# Designing a minibinder against the CheX phosphatase

The target is the protein phosphoaspartate phosphatase CheX, associated with class 40H MCPs, from Desulfuromonadia.

Target sequence: MALSFTVKEATFKEADLVGHIVESVKKIFSTMIFIDDIVDEYPLAKPESHFIASISGMVGLGGDFSGMVGIHIPIEFAKEATASMLGMELDELEGEDDIHDAVGEITNMLAGEIKMLFSANNLTVGLSTPSIISGSDYTVEVVSSGAAVVVPFNRNEHRFLATLQIEA

Starting binder, 71 residues: MIYIFGNYILIYPEEENSGFLPLKDKKNKKLYLAPAKELLDKAAIKKAFGDIMTEEEIEKLLEIVKELDKQ

Predicted complex (target, then binder):
């Protein structure tokens, strides 16, 4: 059964939103991080407990609708991505600020791609600056009666999530 | 803004009102992505989080959400 979301007066198929997110995440990692072997695992077939994060980047959407874009990623892959983005070896990273900045930038780029999709459908939103949540390992749970898309990804046993929540 | 209370951290982005609150539960190792407008009374908070929050945590969350709703 194909699910659809209606935002304002535009209708989106869930599959089209997922496809755009998958393409965007793969593009961001290949072009900016030089990692091109990421595979999506949509739909989410396993409990959230299989997707452990240590860092989350979150970008708010506000305007024609309200929403939230997130990237939820384990620390070891976040470190690898950061090092690659900066052209450094892992042992050259100088603290958590670089990792937080990199995850924030990845999340901001994904939010920008999502903004462009909605702009092509005459829906305009602004983006917040990224917020970073970090700490010991945690799972992510969406508490929403509205539209939500959760896209799982896998690279070499590192699993992470991209999330999009839209308030109708 | 960042609010820390009990076992929870709540982050509210000030620049664009997303309508969603990232609420980190340090004890149970979970990040809840929760809609602010659905948490404007104590009964709603108890329905969503009553099994995992103390009464003090519930009251503090209610205070925060009501304050955010004024703006």
């Amino acid at each position: 059964m194909a699910l659809s979301f209606t935002v304002k007066e535009a209708t989106f198929k869930e599959a089209d939103l997922v496809g755009h997110i998958v393409e965007s995440v793969k593009k961001i990692f290949s072009t900016m991080i030089f990692i091109d072997d990421i595979v999506d695992e949509y739909p989410l077939a396993k409990p959230e407990s299989h997707f452990i994060a240590s860092i989350s980047g979150m970008v708010g959407l506000g305007g024609d609708f309200s929403g939230m874009v997130g990237i939820h990623i384990p620390i070891e892959f976040a470190k690898e991505a950061t090092a690659s983005m900066l052209g450094m070896e892992l042992d050259e990273l100088e603290g958590e600020d670089d990792i937080h900045d990199a995850v924030g930038e990845i999340t901001n780029m994904l939010a920008g791609e999502i903004k462009m999709l909605f702009s092509a459908n005459n829906l305009t939103v602004g983006l917040s600056t990224p917020s970073i949540i970090s700490g010991s390992d945690y799972t992510v749970e969406v508490v929403s009666s509205g539209a939500a898309v959760v896209v799982p990804f896998n690279r070499n046993e590192h699993r992470f999530l991209a999330t999009l929540q839209i308030e109708a | 803004m960042i609010y820390i209370f009990g076992n929870y951290i709540l982050i509210y982005p000030e620049e664009e009102n997303s309508g969603f609150l990232p609420l980190k539960d340090k004890k149970n190792k979970k990040l809840y992505l929760a809609p602010a407008k659905e948490l404007l009374d104590k009964a709603a908070i108890k329905k969503a989080f009553g099994d995992i929050m103390t009464e003090e945590e519930i009251e503090k969350l209610l205070e925060i959400v009501k304050e955010l709703d004024k703006q």

Both the structures and the effect of each sequence change were inferred from a structure prediction model's own judgement of the interface; nothing here was measured.

## 1. F20→L + P35→A

The starting design was the first baseline. In it, binder F20, on strand 3, lay against target residues G67, M68, Q165, I166 and E167. Binder P35, at the end of strand 4, rested on the target's V143 and S144. This variant trimmed both side chains.

The effect of the pair on binding was predicted to be negative, and the baseline stood. The model did not settle on a placement for either new residue, so there were no new contacts to read. Both changes removed nonpolar bulk, which may have thinned the cover over the target, but the pair alone cannot say which one mattered.

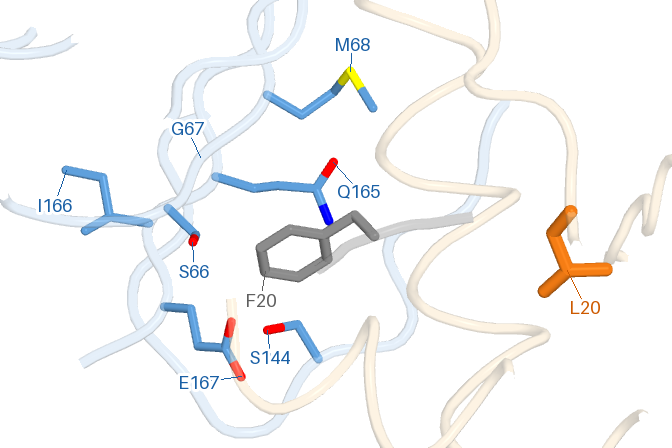
Close-up of F20→L, with the variant laid onto the earlier design's pose, the old side chain gray, the new one orange and target residues S66, G67, M68, S144, Q165, I166 and E167 blue. Only one of the repeated predictions is pictured each time, with dashes for its possible hydrogen bonds; only those that persist from model to model count as bonds in the text.

## 2. E16→N + G19→A + K30→R

Binder E16, in the loop before strand 3, packed on the target's G126, L127 and S128. G19, in the same loop, made only light contact with S66 and E167. K30, on strand 4, formed a salt bridge with the target's E141.

Judged against the baseline, the variant's predicted hold on the target was neither firmer nor looser, and the changes were not carried forward. R30 kept the salt bridge and added a hydrogen bond to T139, and A19 now packed on E167. Against that, N16 had no steady contact, and the binder lost N17's backbone hydrogen bond to S66, P22's packing on M68 and E38's hydrogen bond to S145. Gains and losses probably offset each other; arginine carries the same positive charge as lysine, so the pairing with E141 could persist.

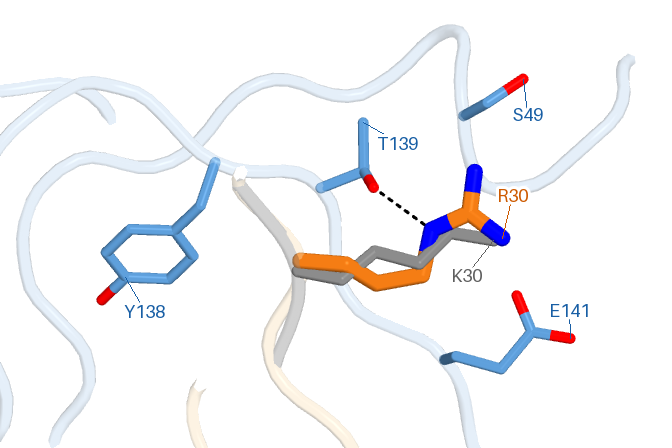
Close-up of K30→R with target residues S49, Y138, T139 and E141.

## 3. K24→S + Y32→N

Binder K24, on strand 3, packed on the target's Y138 while its side chain hydrogen-bonded the backbone of S134. Y32, on strand 4, lay against E141 and V143. Both were exchanged for smaller polar residues.

Under this pair, predicted affinity for the target went down, and the baseline was kept. Neither S24 nor N32 was placed with any confidence. Both replacements reach less far than the originals, so lost coverage of the target is a reasonable guess, though the two changes were not separated.

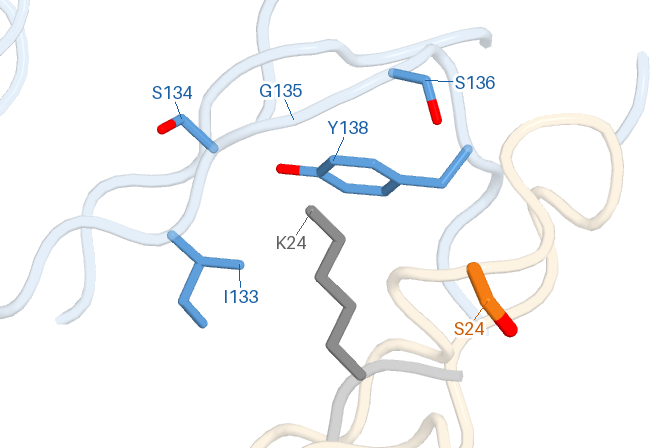
Close-up of K24→S, with the variant laid onto the earlier design's pose, and target residues I133, S134, G135, S136 and Y138.

## 4. F20→L

Here the phenylalanine on strand 3 was changed by itself. In the baseline it still covered G67, M68, Q165, I166 and E167 of the target.

The variant's engagement with the target likely faded, according to the prediction, and F20 was retained. L20 had no reliable placement. With no other change present, the loss can be assigned to this position: leucine is nonpolar too, but it is smaller and lacks the flat aromatic ring, which probably served this broad patch better.

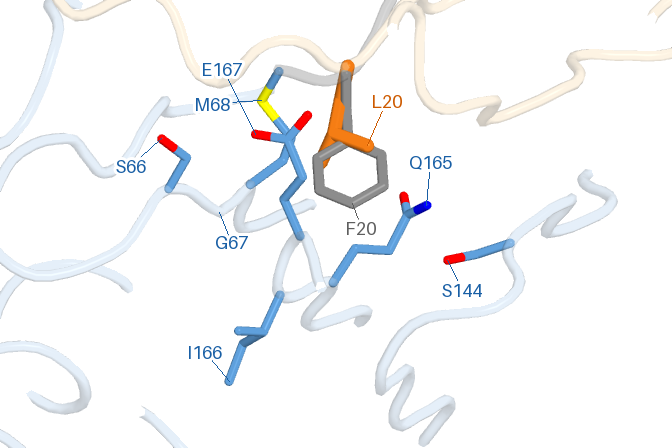
Close-up of F20→L with target residues S66, G67, M68, S144, Q165, I166 and E167.

## 5. K29→N + L31→F + Y32→K

All three positions lie on strand 4 of the binder. K29 packed on the target's Y138 and paired backbone to backbone with T139. L31 packed on I133, Y138 and V140, and paired in the same way with T139 and E141. Y32 lay on E141 and V143.

The effect of the three changes on binding was predicted to be negative, so none was carried forward. The model gave no trustworthy position for any of the new residues. Phenylalanine is bulkier than leucine and may have fitted poorly at 31, but the blame cannot be divided among the three from this variant.

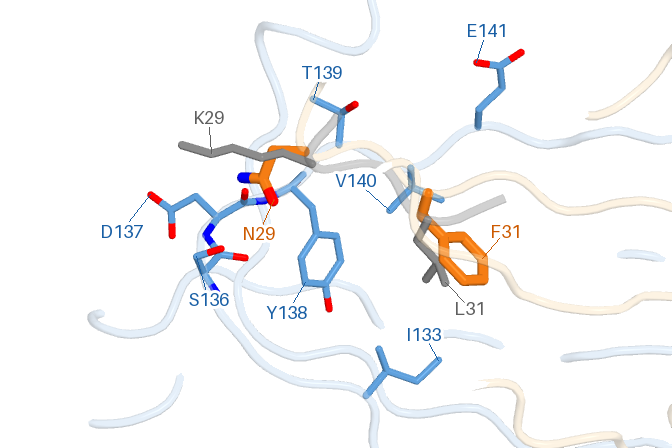
Close-up of L31→F and K29→N, with the variant laid onto the earlier design's pose, and target residues I133, S136, D137, Y138, T139, V140 and E141.

## 6. E15→V

Binder E15, in the loop before strand 3, used its side chain to hydrogen-bond T129 of the target, including that residue's backbone. The change replaced a charged residue with a small nonpolar one.

Judged against the baseline, the variant's predicted grip was neither firmer nor looser, and E15 stayed. V15 shifted its packing to G60, L127 and S128, while P22 gained contact with M58. Neighboring E16 gave up its contacts with G126, L127 and S128. Nonpolar packing seems to have made up for the lost hydrogen bonds without improving on them.

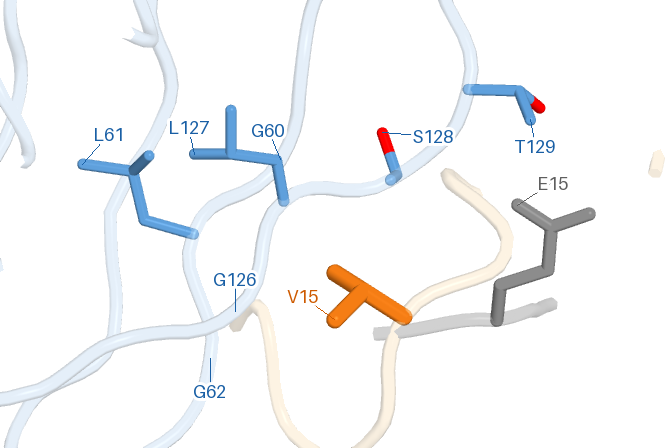
Close-up of E15→V with target residues G60, L61, G62, G126, L127, S128 and T129.

## 7. S18→N + L33→V + P35→A

Binder S18, in the loop, brushed against target residues G60, L61, S66, G67 and M68. L33, on strand 4, packed on M58, V140, V142 and Q165, and its backbone bonded with E141, V143 and Q165. P35 rested on V143 and S144.

Under these changes, predicted affinity for the target dropped, and the baseline remained. None of the three new residues had a dependable placement. Valine and alanine are smaller than the residues they replaced, so the nonpolar target surface may have been less well filled; the share due to each change is unknown.

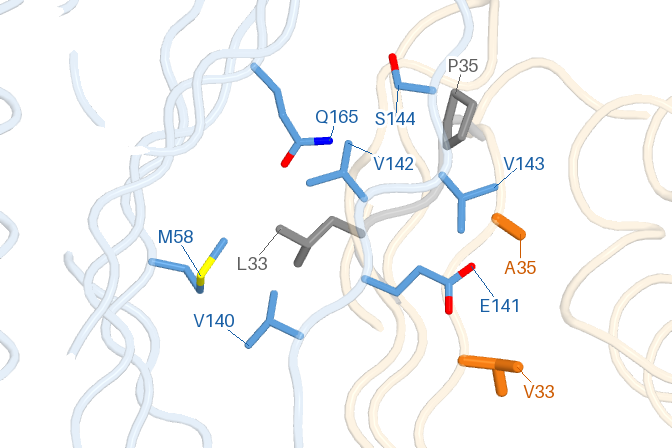
Close-up of L33→V and P35→A, with the variant laid onto the earlier design's pose, and target residues M58, V140, E141, V142, V143, S144 and Q165.

## 8. E15→V + N17→G + K24→F

E15 again hydrogen-bonded the target's T129. N17, in the same loop, contributed a backbone hydrogen bond to S66. K24, on strand 3, packed on Y138 and hydrogen-bonded the backbone of S134.

The variant's engagement with the target likely intensified, by the model's estimate, and all three changes were carried into a new baseline. V15 packed on G60, L61, G62, G126, L127 and S128, although E16 lost its contacts with the last three. G17 kept its backbone bond to S66, and F24 packed on I133 and Y138. I11 also reached S131, and both P22 and L31 reached M58. E15→V had been neutral alone, so the gain needed N17→G, K24→F or the combination. An aromatic, nonpolar side chain plausibly suits I133 and Y138.

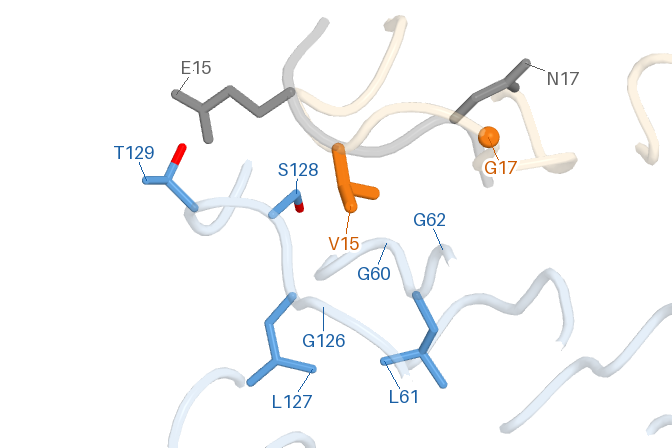
Close-up of E15→V and N17→G with target residues G60, L61, G62, G126, L127, S128 and T129.

## 9. L31→F

In the new baseline, binder L31, on strand 4, packed on M58, Y138 and V140 of the target, with backbone pairing to T139 and E141. This variant changed that residue alone.

The effect of L31→F on binding was predicted to be strongly negative, and leucine was kept. F31 could not be placed reliably. Because both residues are nonpolar, size is the likelier problem: the larger ring may not fit where leucine did.

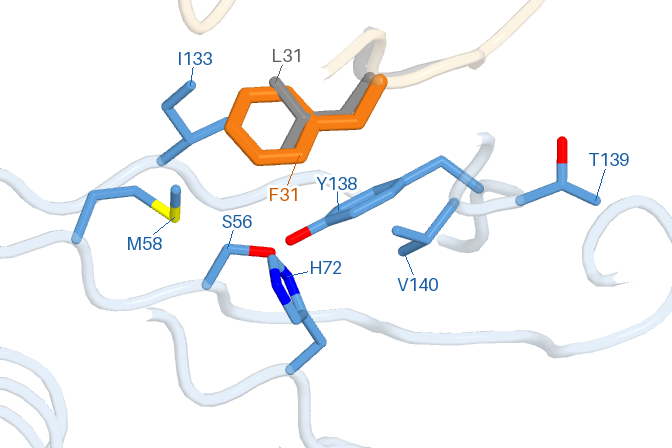
Close-up of L31→F with target residues S56, M58, H72, I133, Y138, T139 and V140.

## 10. I9→L + L31→N + E38→G

Binder I9, on strand 2, only grazed the target's I133. L31 held its place against M58, Y138 and V140. E38, on helix 1, lightly touched V143, S144 and S145.

Judged against the baseline, the variant's predicted hold was far looser, and nothing was carried forward. No new residue had a credible placement. Asparagine puts a polar group where leucine had met largely nonpolar neighbors, a likely contributor, but the other two changes cannot be cleared.

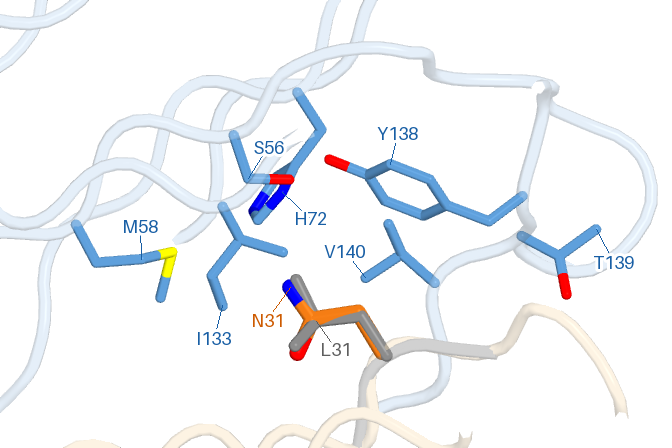
Close-up of L31→N with target residues S56, M58, H72, I133, Y138, T139 and V140.

## 11. E38→Q

This variant changed only the glutamate on helix 1, which made light contact with V143, S144 and S145 of the target. Glutamine is nearly the same size but uncharged.

Under E38→Q, predicted affinity for the target went up, and Q38 joined the baseline. It made the same light contacts as before, so these do not explain the gain. Removing a negative charge that had no partner in the baseline may have helped.

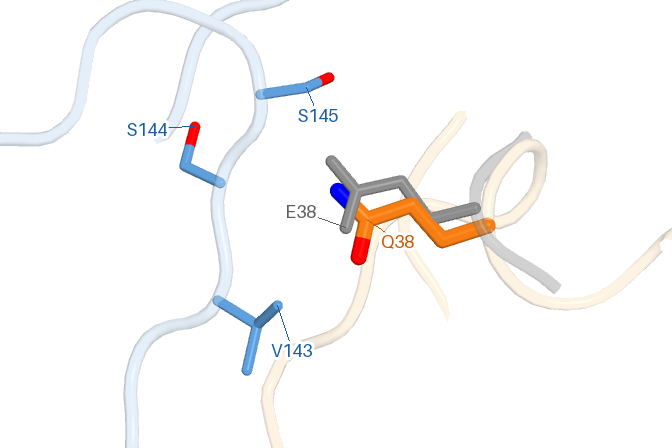
Close-up of E38→Q with target residues V143, S144 and S145.

## 12. F24→W + K30→L + A34→L

Binder F24, on strand 3, packed on the target's I133 and Y138. On strand 4, K30 held its salt bridge with E141, and A34 lightly touched V143.

The variant's engagement with the target likely faded badly, the model suggested, and the baseline was unchanged. None of the three new side chains was confidently placed. Leucine at 30 cannot form a salt bridge with E141, which may account for part of the loss; the larger residues at 24 and 34 may also have contributed.

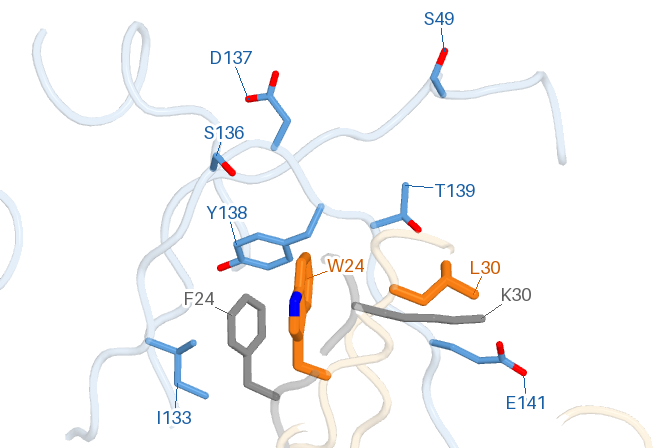
Close-up of K30→L and F24→W with target residues S49, I133, S136, D137, Y138, T139 and E141.

## 13. E16→P

Binder E16, in the loop, now did no more than skim G62 and G63 of the target. The change put a proline there.

The effect of E16→P on binding was predicted to be negative, and E16 remained. P16 still grazed G62, and Y32 gained packing on V143, but I11 lost S131 and V15 lost G126. Proline restricts the backbone, so it may have disturbed the loop and its neighbors more than any contact of its own.

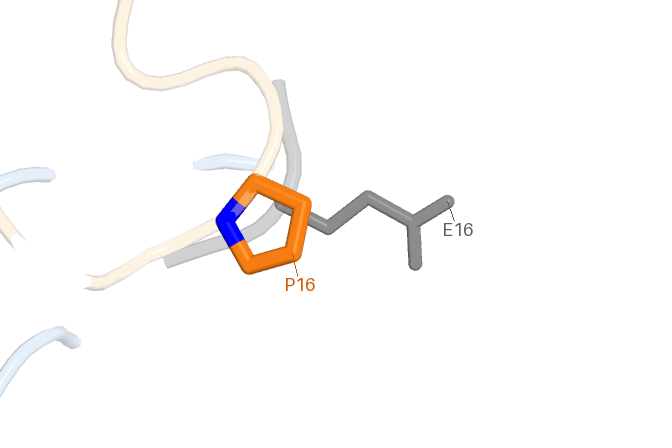
Close-up of E16→P, where no target residue is close enough to be drawn.

## 14. L31→A

The leucine on strand 4, packed on the target's M58, Y138 and V140 and backbone-paired with T139 and E141, was cut back to alanine.

Judged against the baseline, the variant's predicted hold was much looser, and L31 was kept. A31 had no secure placement. Alanine is nonpolar but small, so it probably left space that leucine had filled. With phenylalanine also strongly unfavorable alone, leucine's intermediate size looks important.

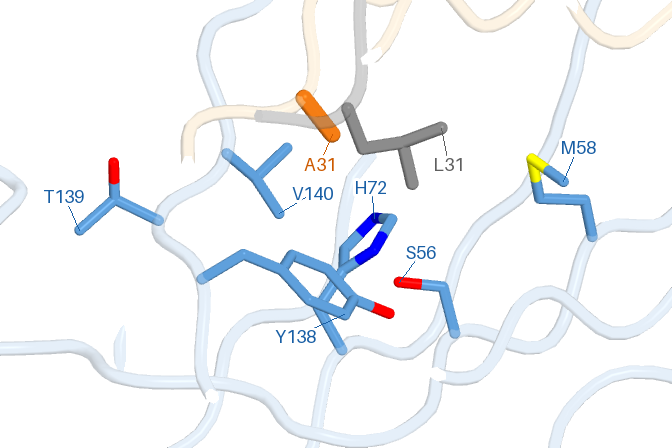
Close-up of L31→A with target residues S56, M58, H72, Y138, T139 and V140.

## 15. S18→T + P22→N + L33→Q

Binder S18 skimmed several residues of the target, from G60 to G67. P22, on strand 3, packed on M58 and M68. L33, on strand 4, packed on V140 and V142, with backbone bonds to E141, V143 and Q165.

Under these changes, predicted affinity for the target fell, and the baseline stood. T18 gained hydrogen bonds to S66 and to the backbone of G67, and Q33 gained one to H72 while keeping its backbone bonds. But Q33 lost its packing on V140 and V142, N22 lost M68, and L31 lost M58. The new polar contacts apparently did not repay the lost nonpolar ones, though no single change can be held responsible.

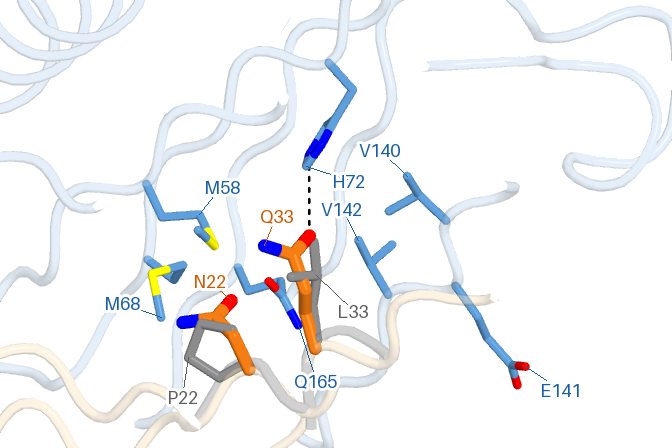
Close-up of L33→Q and P22→N with target residues M58, M68, H72, V140, E141, V142 and Q165.

## 16. G19→K + A34→I

Binder G19, in the loop, lightly touched the target's S66 and E167. A34, on strand 4, did the same to V143. Both received much larger side chains, one charged and one nonpolar.

The variant's engagement with the target likely intensified, as modelled, and both changes were carried forward. K19 packed on S66 and made a backbone hydrogen bond to it, while I34 packed on V143. L31 lost M58. Isoleucine's added nonpolar bulk plausibly suits V143, but the two contributions were not separated.

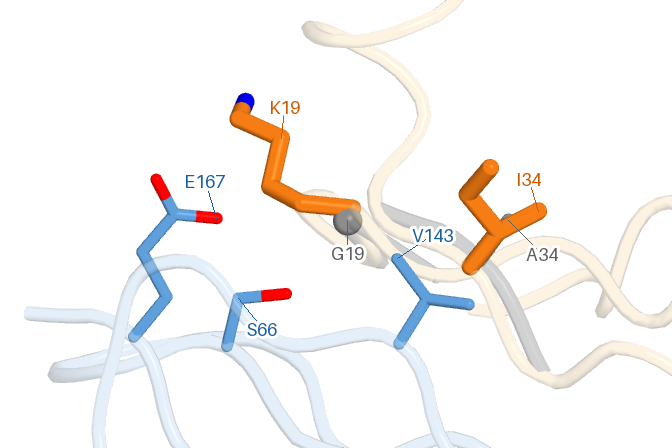
Close-up of G19→K and A34→I with target residues S66, V143 and E167.

## 17. A36→I

Binder A36, at the start of helix 1, had no steady contact with the target. The change swapped it for a larger nonpolar residue.

The effect of A36→I on binding was predicted to be positive, and I36 entered the baseline. It still made no steady contact with the target, and K19 even lost its backbone hydrogen bond to S66, so the interface does not explain the gain. Better packing within the binder is possible, but unproven.

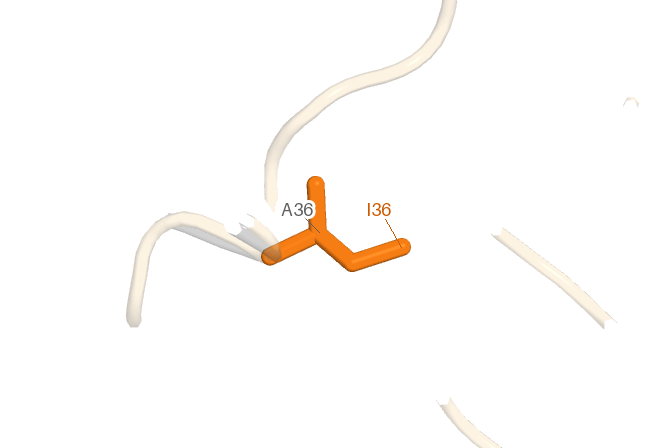
Close-up of A36→I, where no target residue is close enough to be drawn.

## 18. I11→V + P22→G + K29→D

Binder I11, on strand 2, packed on S131 and I133 of the target. P22, on strand 3, packed on M58 and M68. K29, on strand 4, packed on Y138 and paired through its backbone with T139.

Judged against the baseline, the variant's predicted hold was firmer, and all three changes were carried forward. V11 packed on M58 and I133, and D29 kept both of its predecessor's contacts. G22 only grazed the two methionines, but P13 now packed on M58 and V59, and K19 regained its backbone bond to S66. V15 lost G62. The smaller residues at 11 and 22 may have let the neighboring loop settle closer to M58; which change mattered most is unresolved.

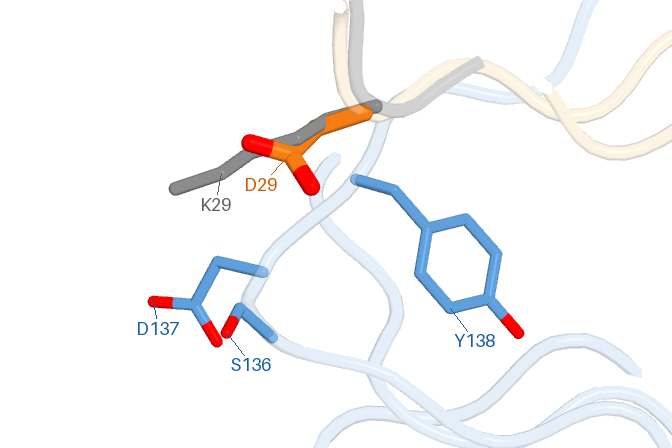
Close-up of K29→D with target residues S136, D137 and Y138.

## 19. F24→Y

Binder F24, on strand 3, packed on the target's I133 and Y138. Tyrosine keeps the aromatic ring and adds a hydroxyl group.

Under F24→Y, predicted affinity for the target held steady, and F24 stayed in the baseline. Y24 packed on the same two residues. The ring probably does most of the work here, with the hydroxyl adding little.

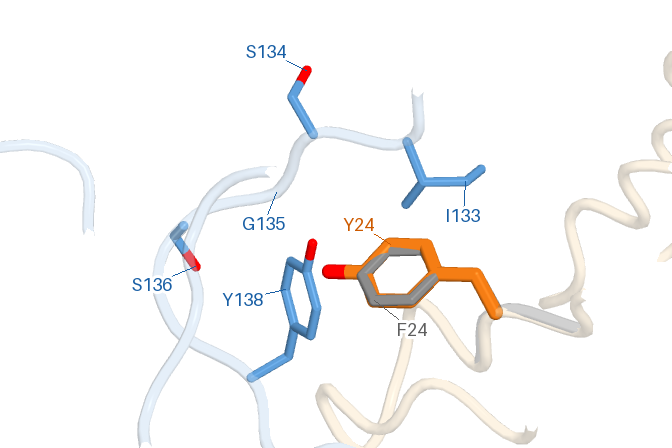
Close-up of F24→Y with target residues I133, S134, G135, S136 and Y138.

## The best design

The best design overall was the baseline left by I11→V + P22→G + K29→D. Besides those changes, it carried E15→V, N17→G, G19→K, K24→F, A34→I, A36→I and E38→Q. Its predicted binding was far better than that of the starting design.

Best design: MIYIFGNYILVYPEVEGSKFLGLFDKKNDKLYLIPIKQLLDKAAIKKAFGDIMTEEEIEKLLEIVKELDKQ

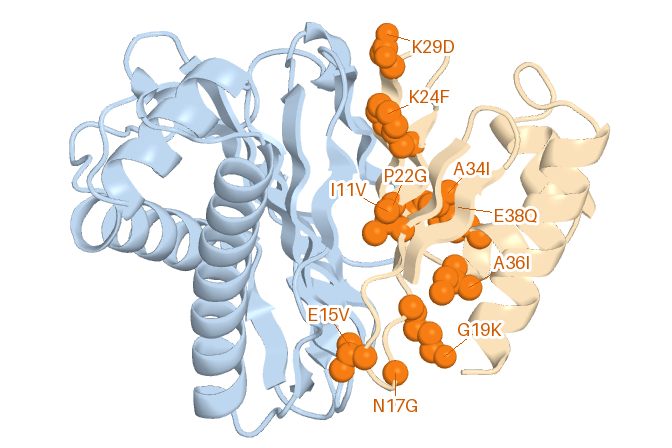
The whole final complex, with the target pale blue, the binder pale orange and the side chains that differ from the start shown as orange spheres.

## What this target wants from a binder

The predictions favor a binder whose strand 4 pairs with the target's T139, E141 and V143 while its side chains cover the nonpolar surface nearby. Position 31 was the most sensitive one tested: leucine was favored, and both alanine and phenylalanine were strongly unfavorable on their own. Leucine also looks right at 33, among M58, V140 and V142, though valine and glutamine were tried there only alongside other changes.

Position 20 favors phenylalanine over leucine against G67, M68 and I166. Position 24 suits a phenylalanine or tyrosine ring facing I133 and Y138; tryptophan appeared only in a poor combination. At 30, a positive charge facing E141 is the sensible choice, since lysine and arginine both kept the salt bridge. At 34, isoleucine packing on V143 came with a gain, but not in isolation.

In the loop, valine at 15 was acceptable alone and part of a better combination, and glycine at 17 still allowed the backbone bond to S66. Proline at 16 is best avoided. Glutamine at 38 and isoleucine at 36 each helped alone, for reasons the contacts do not show.

Overall, the predictions advise against resizing leucine 31, shrinking phenylalanine 20, or trading nonpolar packing for polar contacts along strand 4.